The target was a bacterial XRE family transcriptional regulator: MSVTVNNRFAVLLAEKRVKERRNISLQEVAKGTGISRQSLYAWENNDVHRFDDVIINALCQYFGIKPGELFEYIEDETPPPAKKKK

The starting design was a 91-residue minibinder: SSLADFLRRGPDGVLLINPKRVRARYRIIVVAKFDKKENTLYLSAAPQRRRKTSLSKEEKEEVKRIFREIIEEVKKEVKERGIKLEIFYNQ

Co-folded model of the target and the binder:
Amino acid sequence: MSVTVNNRFAVLLAEKRVKERRNISLQEVAKGTGISRQSLYAWENNDVHRFDDVIINALCQYFGIKPGELFEYIEDETPPPAKKKK
Amino acid sequence: SSLADFLRRGPDGVLLINPKRVRARYRIIVVAKFDKKENTLYLSAAPQRRRKTSLSKEEKEEVKRIFREIIEEVKKEVKERGIKLEIFYNQ
């Protein structure tokens, strides 16, 4: 079984856009969180490889969520080959 | 298609669309909510990478093509059902 840690920023933003019925821009998120647009773009594309707790706190505050809701484990669809490896 | 089924069954919710490629490094998120009062479907679509590596130029173009296909399919479904559509996505 192979598992990948992904962030849910893209999902959370998509949910917020639908809930508020408007196309919330990354610029708006940047103003509301204090995070640069470039960093938010990387989050949106799951292209963040090191995580800053200040940024995590700001995103959780902005979306009204706990840190555990900002991340997910995604299991590989391939049948589990070897157990654990860590 | 699974998108057509999702839209037909009452589209409130989240649909995750995996590309048919083996070992695809992304999935497409579709979030939708139908507002009966406005007779309007609100839809947001975005790519989400399943892996922490950057998408290649070719993969980015594939994502754009898939978005266009999703949008066209959604437009067809809402037209057949006589409902309004508001779509939110990056680019």

The site centred on a target helix bearing A10, V11, A14, E15, R17 and V18, and the loop after it, R21 to N23. Nearby lay the target's T4 to N7, W43 to H49, and E72 to P79. The binder met this surface mainly with its second, third and fourth strands. Every structure and binding effect here is a model prediction, not an experimental finding.

Each variant was made from the working design, the best so far, and its mutations were kept only if it came out ahead.

As long as R51K and F88W were included, the binder was predicted to underperform the starting design. F88, on the fourth strand, had rested against the target's R17 and R21 to N23, while the loop residue R51 only grazed its T4, N6 and N46. The variant could not be placed reliably, so neither mutation could be singled out.

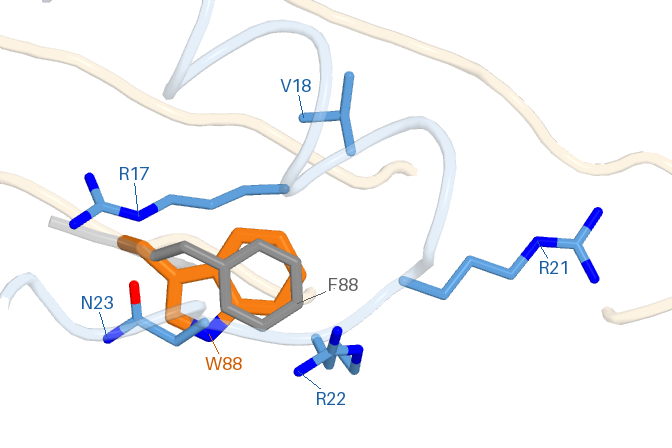
F88W beside the target's R17, V18 and R21 to N23, with the old side chain gray, the new one orange and target residues blue. Here and below, any dashes link polar atoms that lie close in one sampled model; a bond that most other predictions lack is treated as absent in the text.

Were the binder to take on E38M and Y89E, the expected result would be little change in binding. Position 38, in a loop, lost a marginal contact with the target's R21, and glutamate at 89 skimmed its R17 and N23 as tyrosine had. Neither side chain seemed to carry much load.

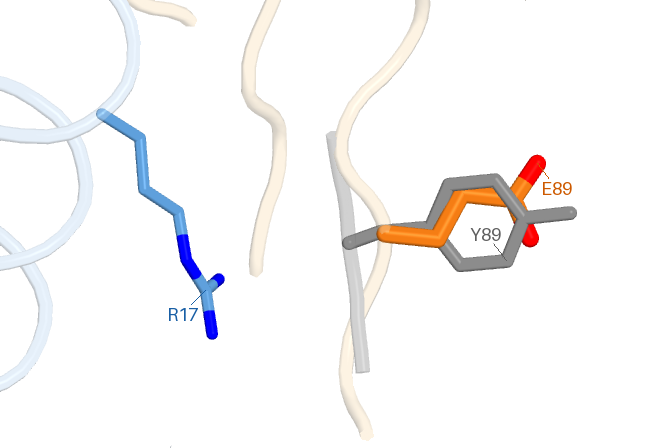
Y89E near the target's R17.

With P47Y and R51K, predicted affinity rose above that of the working design, and both were kept. On the third strand, proline had only brushed the target's A10 and E44, whereas tyrosine hydrogen-bonded to its N45. K51 remained peripheral, though now within reach of the target's acidic D76. The new hydrogen bond was a plausible cause, but was not tested alone.

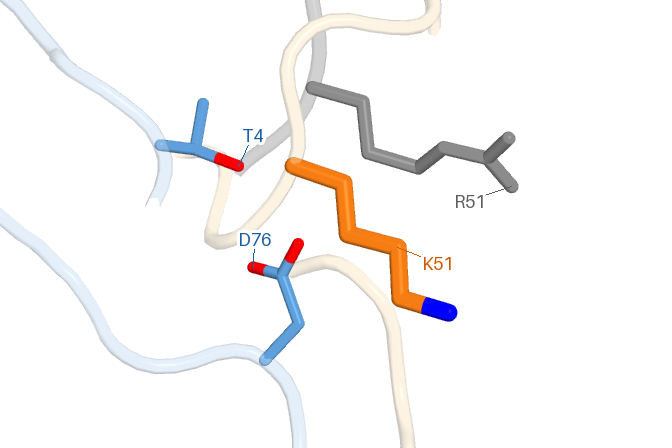
R51K with the target's T4 and D76.

Relative to the working design, R50Y with F88D was predicted to bind far worse, and no dependable complex emerged. The binder's loop residue R50 had lain against the target's I74. F88 had covered the target's R17 to N23 patch, where the arginine stems offer a nonpolar surface. Aspartate suits their charge but is presumably too short and polar to replace a ring.

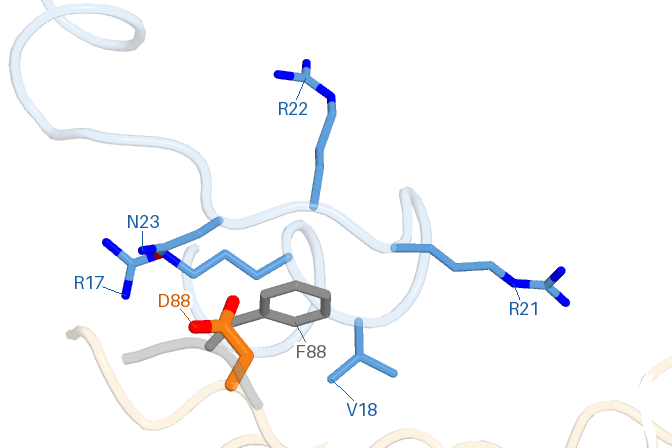
F88D against the target's R17, V18 and R21 to N23.

As long as it carried K33L and S44V, the binder was expected to fall far short of the working design. K33, on the second strand, had been just touching the target's V18, and S44, on the third, sat against its A14. With no trustworthy structure, I could only suspect that branched, hydrophobic valine fitted poorly so near the target's charged R17.

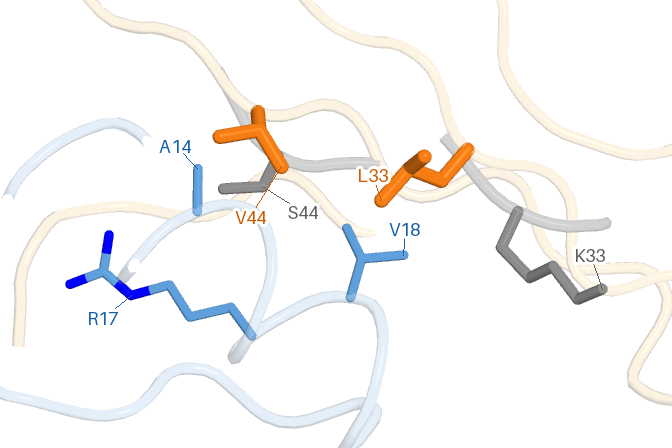
S44V and K33L, laid onto the earlier design's pose, with the target's A14, R17 and V18.

Introducing R49N and Y89Q left predicted binding about where it was. At the end of the third strand, asparagine lost arginine's backbone hydrogen bond to the target's N6, but still bonded to its N45 and N46. Main-chain atoms took part in those bonds, which may explain the tolerance. Position 89 stayed marginal.

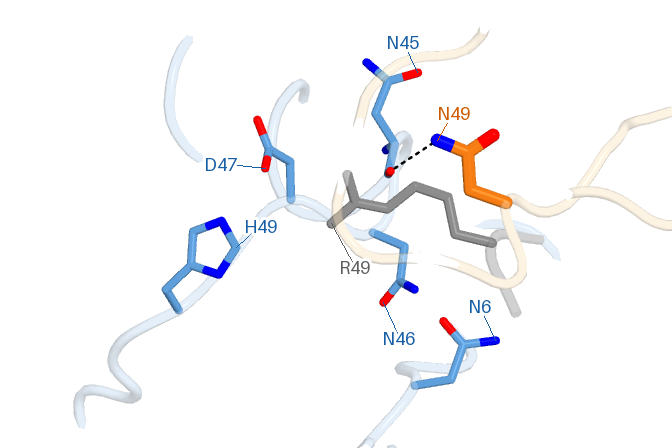
R49N among the target's N6, N45, N46, D47 and H49.

The computed affinity of the V31N and F88H variant sank far below that of the working design, and its placement was uncertain. V31, on the second strand, had pressed against the target's E15 and V18. Both mutations put polar groups where nonpolar ones had met the target, probably incurring a cost in shedding water. Histidine also offered a smaller ring than phenylalanine.

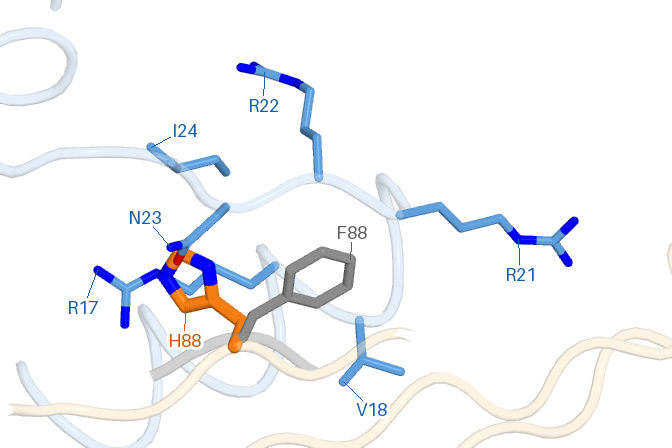
F88H, laid onto the earlier design's pose, with the target's R17, V18 and R21 to I24.

Relative to the working design, R27S with F88S was expected to bind much more weakly. No reliable arrangement was found, but the sacrifices were evident. Serine at 27, on the second strand, could not reproduce arginine's salt bridge to the target's E72, and serine at 88 had little surface to lay on the R17 to N23 patch.

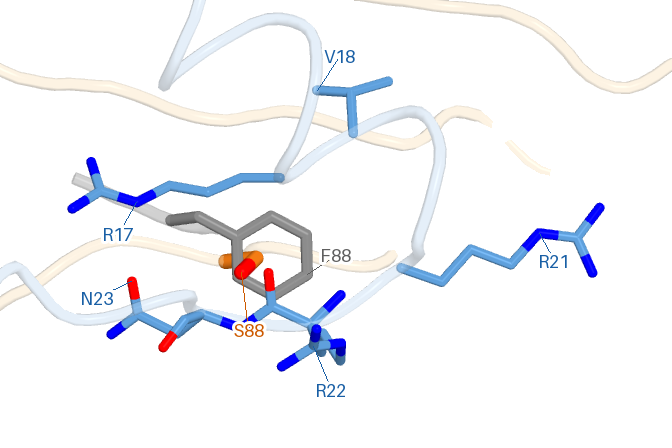
F88S with the target's R17, V18 and R21 to N23.

With V31A and F88W included, the binder was predicted to outbind the working design, and both were carried forward. A31 sat against the target's A14 and V18, while W88 kept phenylalanine's partners and added V18. The binder's K33 and Y42 also closed onto V18, and its S44 onto R17. Since tryptophan had fared poorly in the first variant, which had V31, the smaller alanine may have let the sheet settle around the larger ring.

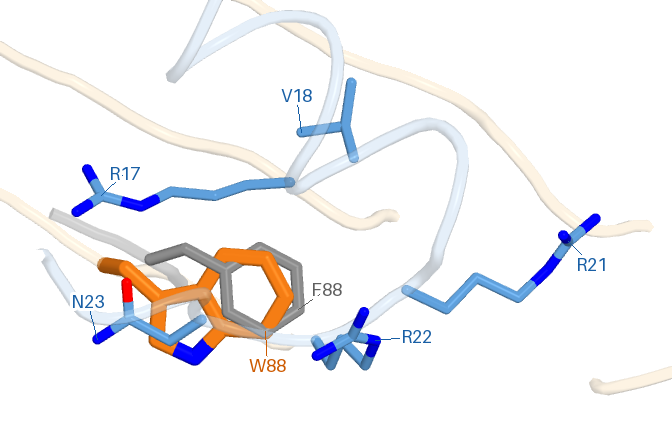
F88W alongside the target's R17, V18 and R21 to N23.

Were the binder to take on Y47H and W88E, the predicted result would be a large loss of binding. Y47 by now only brushed the target's N45, and histidine made no lasting contact. E88 gave up almost everything tryptophan had covered, merely grazing the target's N23. A new salt bridge from the binder's E38 to the target's R21 did not compensate. Even this basic patch appeared to need a broad ring more than an opposite charge.

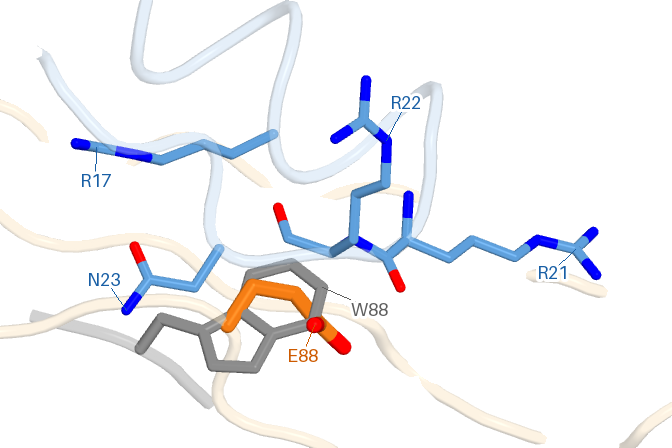
W88E, with the old binder laid onto the new pose, near the target's R17 and R21 to N23.

For A31Y with L43Y, modelled affinity dropped far below that of the working design, leaving no credible complex. A31 had fitted closely against the target's A14 and V18, where tyrosine probably had no room. L43, on the third strand, had hardly reached V18, so enlarging it may instead have disturbed the binder's own fold.

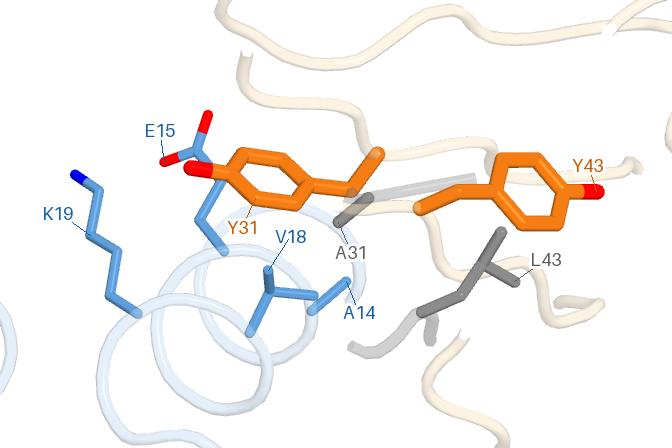
A31Y and L43Y with the target's A14, E15, V18 and K19.

Relative to the working design, A31V with R50Y was predicted to bind worse. Valine added contact with the target's E15, but the binder's S44 came away from R17, consistent with extra bulk holding the sheet off the helix. Y50 lay on the target's I74 and made a backbone bond to its N46, but lost arginine's hydrogen bond to the E75 backbone. Either mutation could have been responsible.

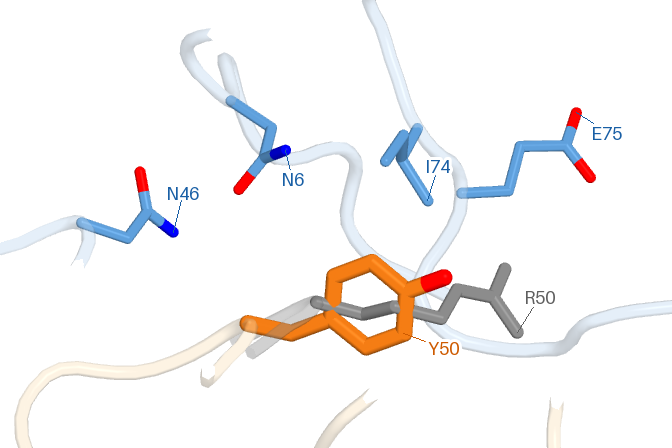
R50Y amid the target's N6, N46, I74 and E75.

As long as V14T and W88F were present, the binder was expected to track the working design closely. On the first strand, threonine kept valine's contact with the target's E15 and added a hydrogen bond to it. Phenylalanine lost the target's V18 but held the rest of the patch. A gain and a loss may have cancelled, or both may have been minor.

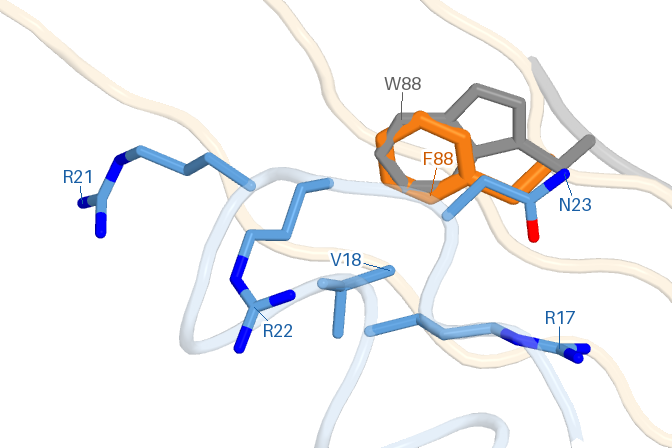
W88F by the target's R17, V18 and R21 to N23.

Adding N18Y and S44D brought a predicted improvement in binding, and both were retained. The binder's loop residue 18, previously without a stable partner, now reached the target's P79, and aromatic rings stack well on proline. D44 stayed against the target's A14 and formed a salt bridge with its R17. A short acid seemed well matched to this tight spot beside an arginine, although tyrosine may have shared the credit.

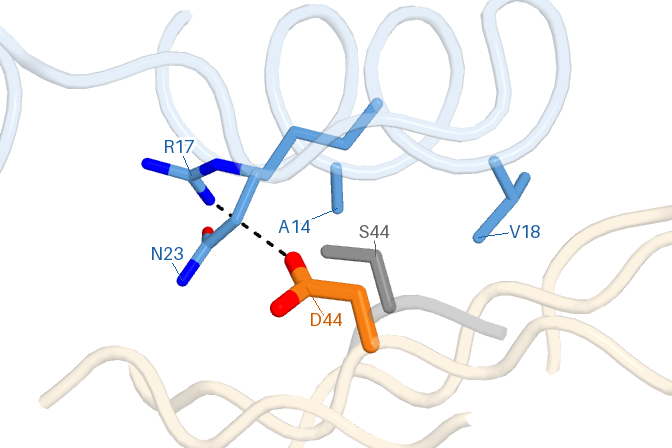
S44D with the target's A14, R17, V18 and N23.

With V22S and R49K, modelled affinity rose above that of the working design, and both stayed in. The mutated residues' own contacts did not explain this. Loop position 22 had no persistent partner either way, and K49 held the target's N45 but lost the bond to N46 and the salt bridge to D47. The benefit may have been indirect, as the binder's Q48 gained hydrogen bonds to the backbone of the target's W43 and E44, and its R23 reached E77.

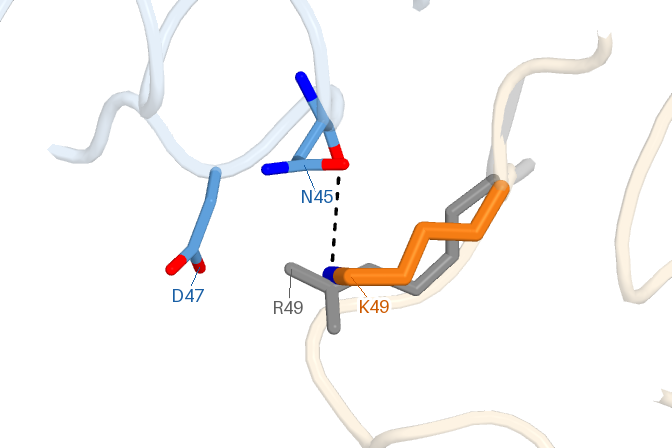
R49K next to the target's N45 and D47.

Relative to the working design, D12R with A32I was computed to bind worse. R12, in a loop, came faintly into contact with the target's K85, a like charge, while I32 on the second strand engaged V18 no more than alanine had. The binder's Y18 and A24 lost the target's I74 and D76, respectively, suggesting a shift in the neighbouring loop.

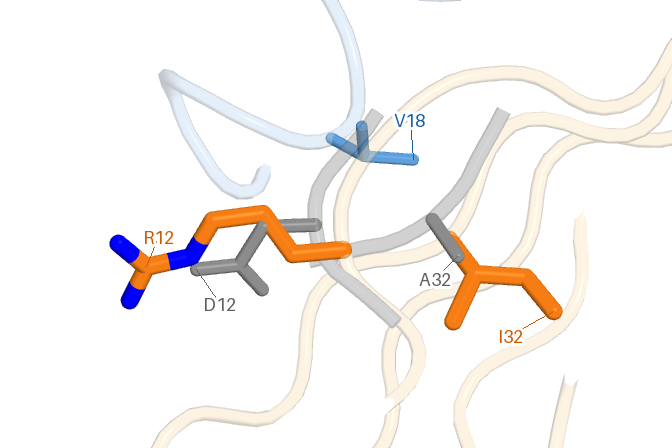
D12R and A32I, shown with the target's V18.

With V14T and A46S included, the binder was predicted to outperform the working design, and both were adopted. T14 again hydrogen-bonded to the target's E15, and S46, on the third strand, came lightly against its A14. The binder's A31 gained contact with E15, and its R23 bonded to the target's E75 backbone. Threonine's hydroxyl may have helped here and been offset by W88F earlier, but it was never tried alone.

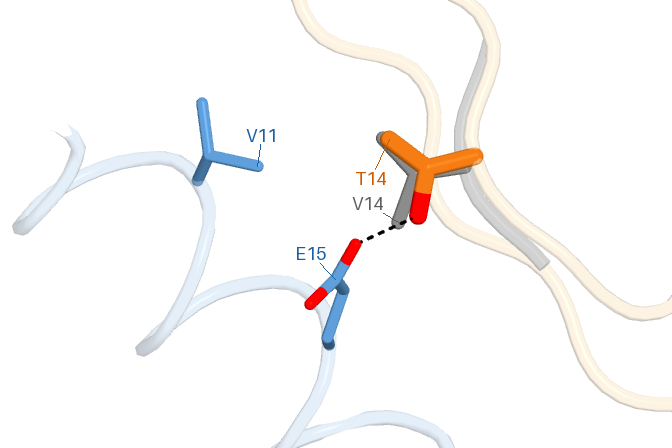
V14T with the target's V11 and E15.

Were the binder to take on R27H and N90D, the expected result would be a severe loss of binding. Histidine lost both arginine's salt bridge to the target's E72 and its hydrogen bond to the N7 backbone. N90, on the fourth strand, had touched the target's R17 and hydrogen-bonded to its N23. Aspartate kept neither contact and put a negative charge close to the target's E44, a likely repulsion.

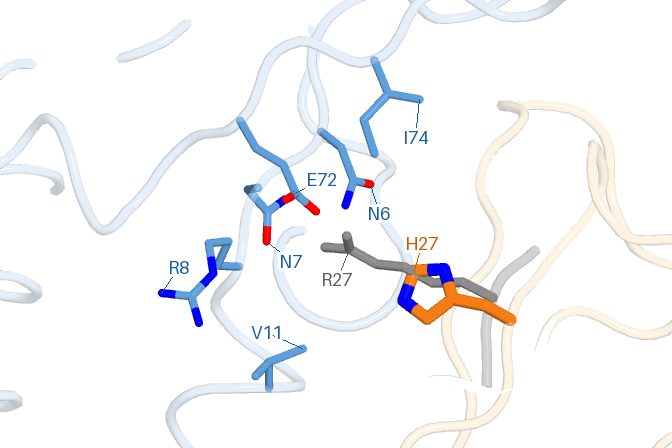
R27H with the target's N6 to R8, V11, E72 and I74.

The best design overall was the variant that added V14T and A46S, and it also carried N18Y, V22S, V31A, S44D, P47Y, R49K, R51K and F88W. It was predicted to bind far better than the start, with a confidently modelled interface: SSLADFLRRGPDGTLLIYPKRSRARYRIIVAAKFDKKENTLYLDASYQKRKKTSLSKEEKEEVKRIFREIIEEVKKEVKERGIKLEIWYNQ

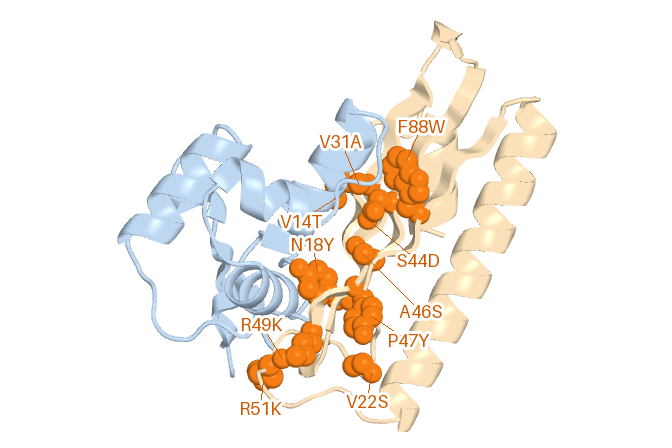
The whole final complex, with the target pale blue, the binder pale orange and side chains that differ from the start as orange spheres.

For this target, the predictions favored a closely seated sheet with a large aromatic at binder position 88, tryptophan or phenylalanine, covering the target's R17 to N23 patch. They favored small alanine at 31 against A14 and V18, especially alongside W88, and a short acid at 44 to pair with R17. The binder's I29 on the target's A10 and V11, and its D35 and Y42 at R21, persisted from the start but were never varied.

Around that core, the better designs kept arginine at binder position 27 for the target's E72, neutral asparagine at 90 for N23, and threonine at 14 for E15. Binder residues 48 to 51 supplied hydrogen bonds around the target's N6, N7 and E44 to N46, with positive charges at 50 and 51 for D76. The binder's Y18 and R23 extended the interface along the target's I74 to T78, while positions 38, 49 and 89 appeared more forgiving.

Because mutations came in pairs, each preference remains an inference. The predictions argued against small, polar or acidic residues at 88, bulky or polar ones at 31, shortening R27, and placing an acid at 90 beside the target's E44.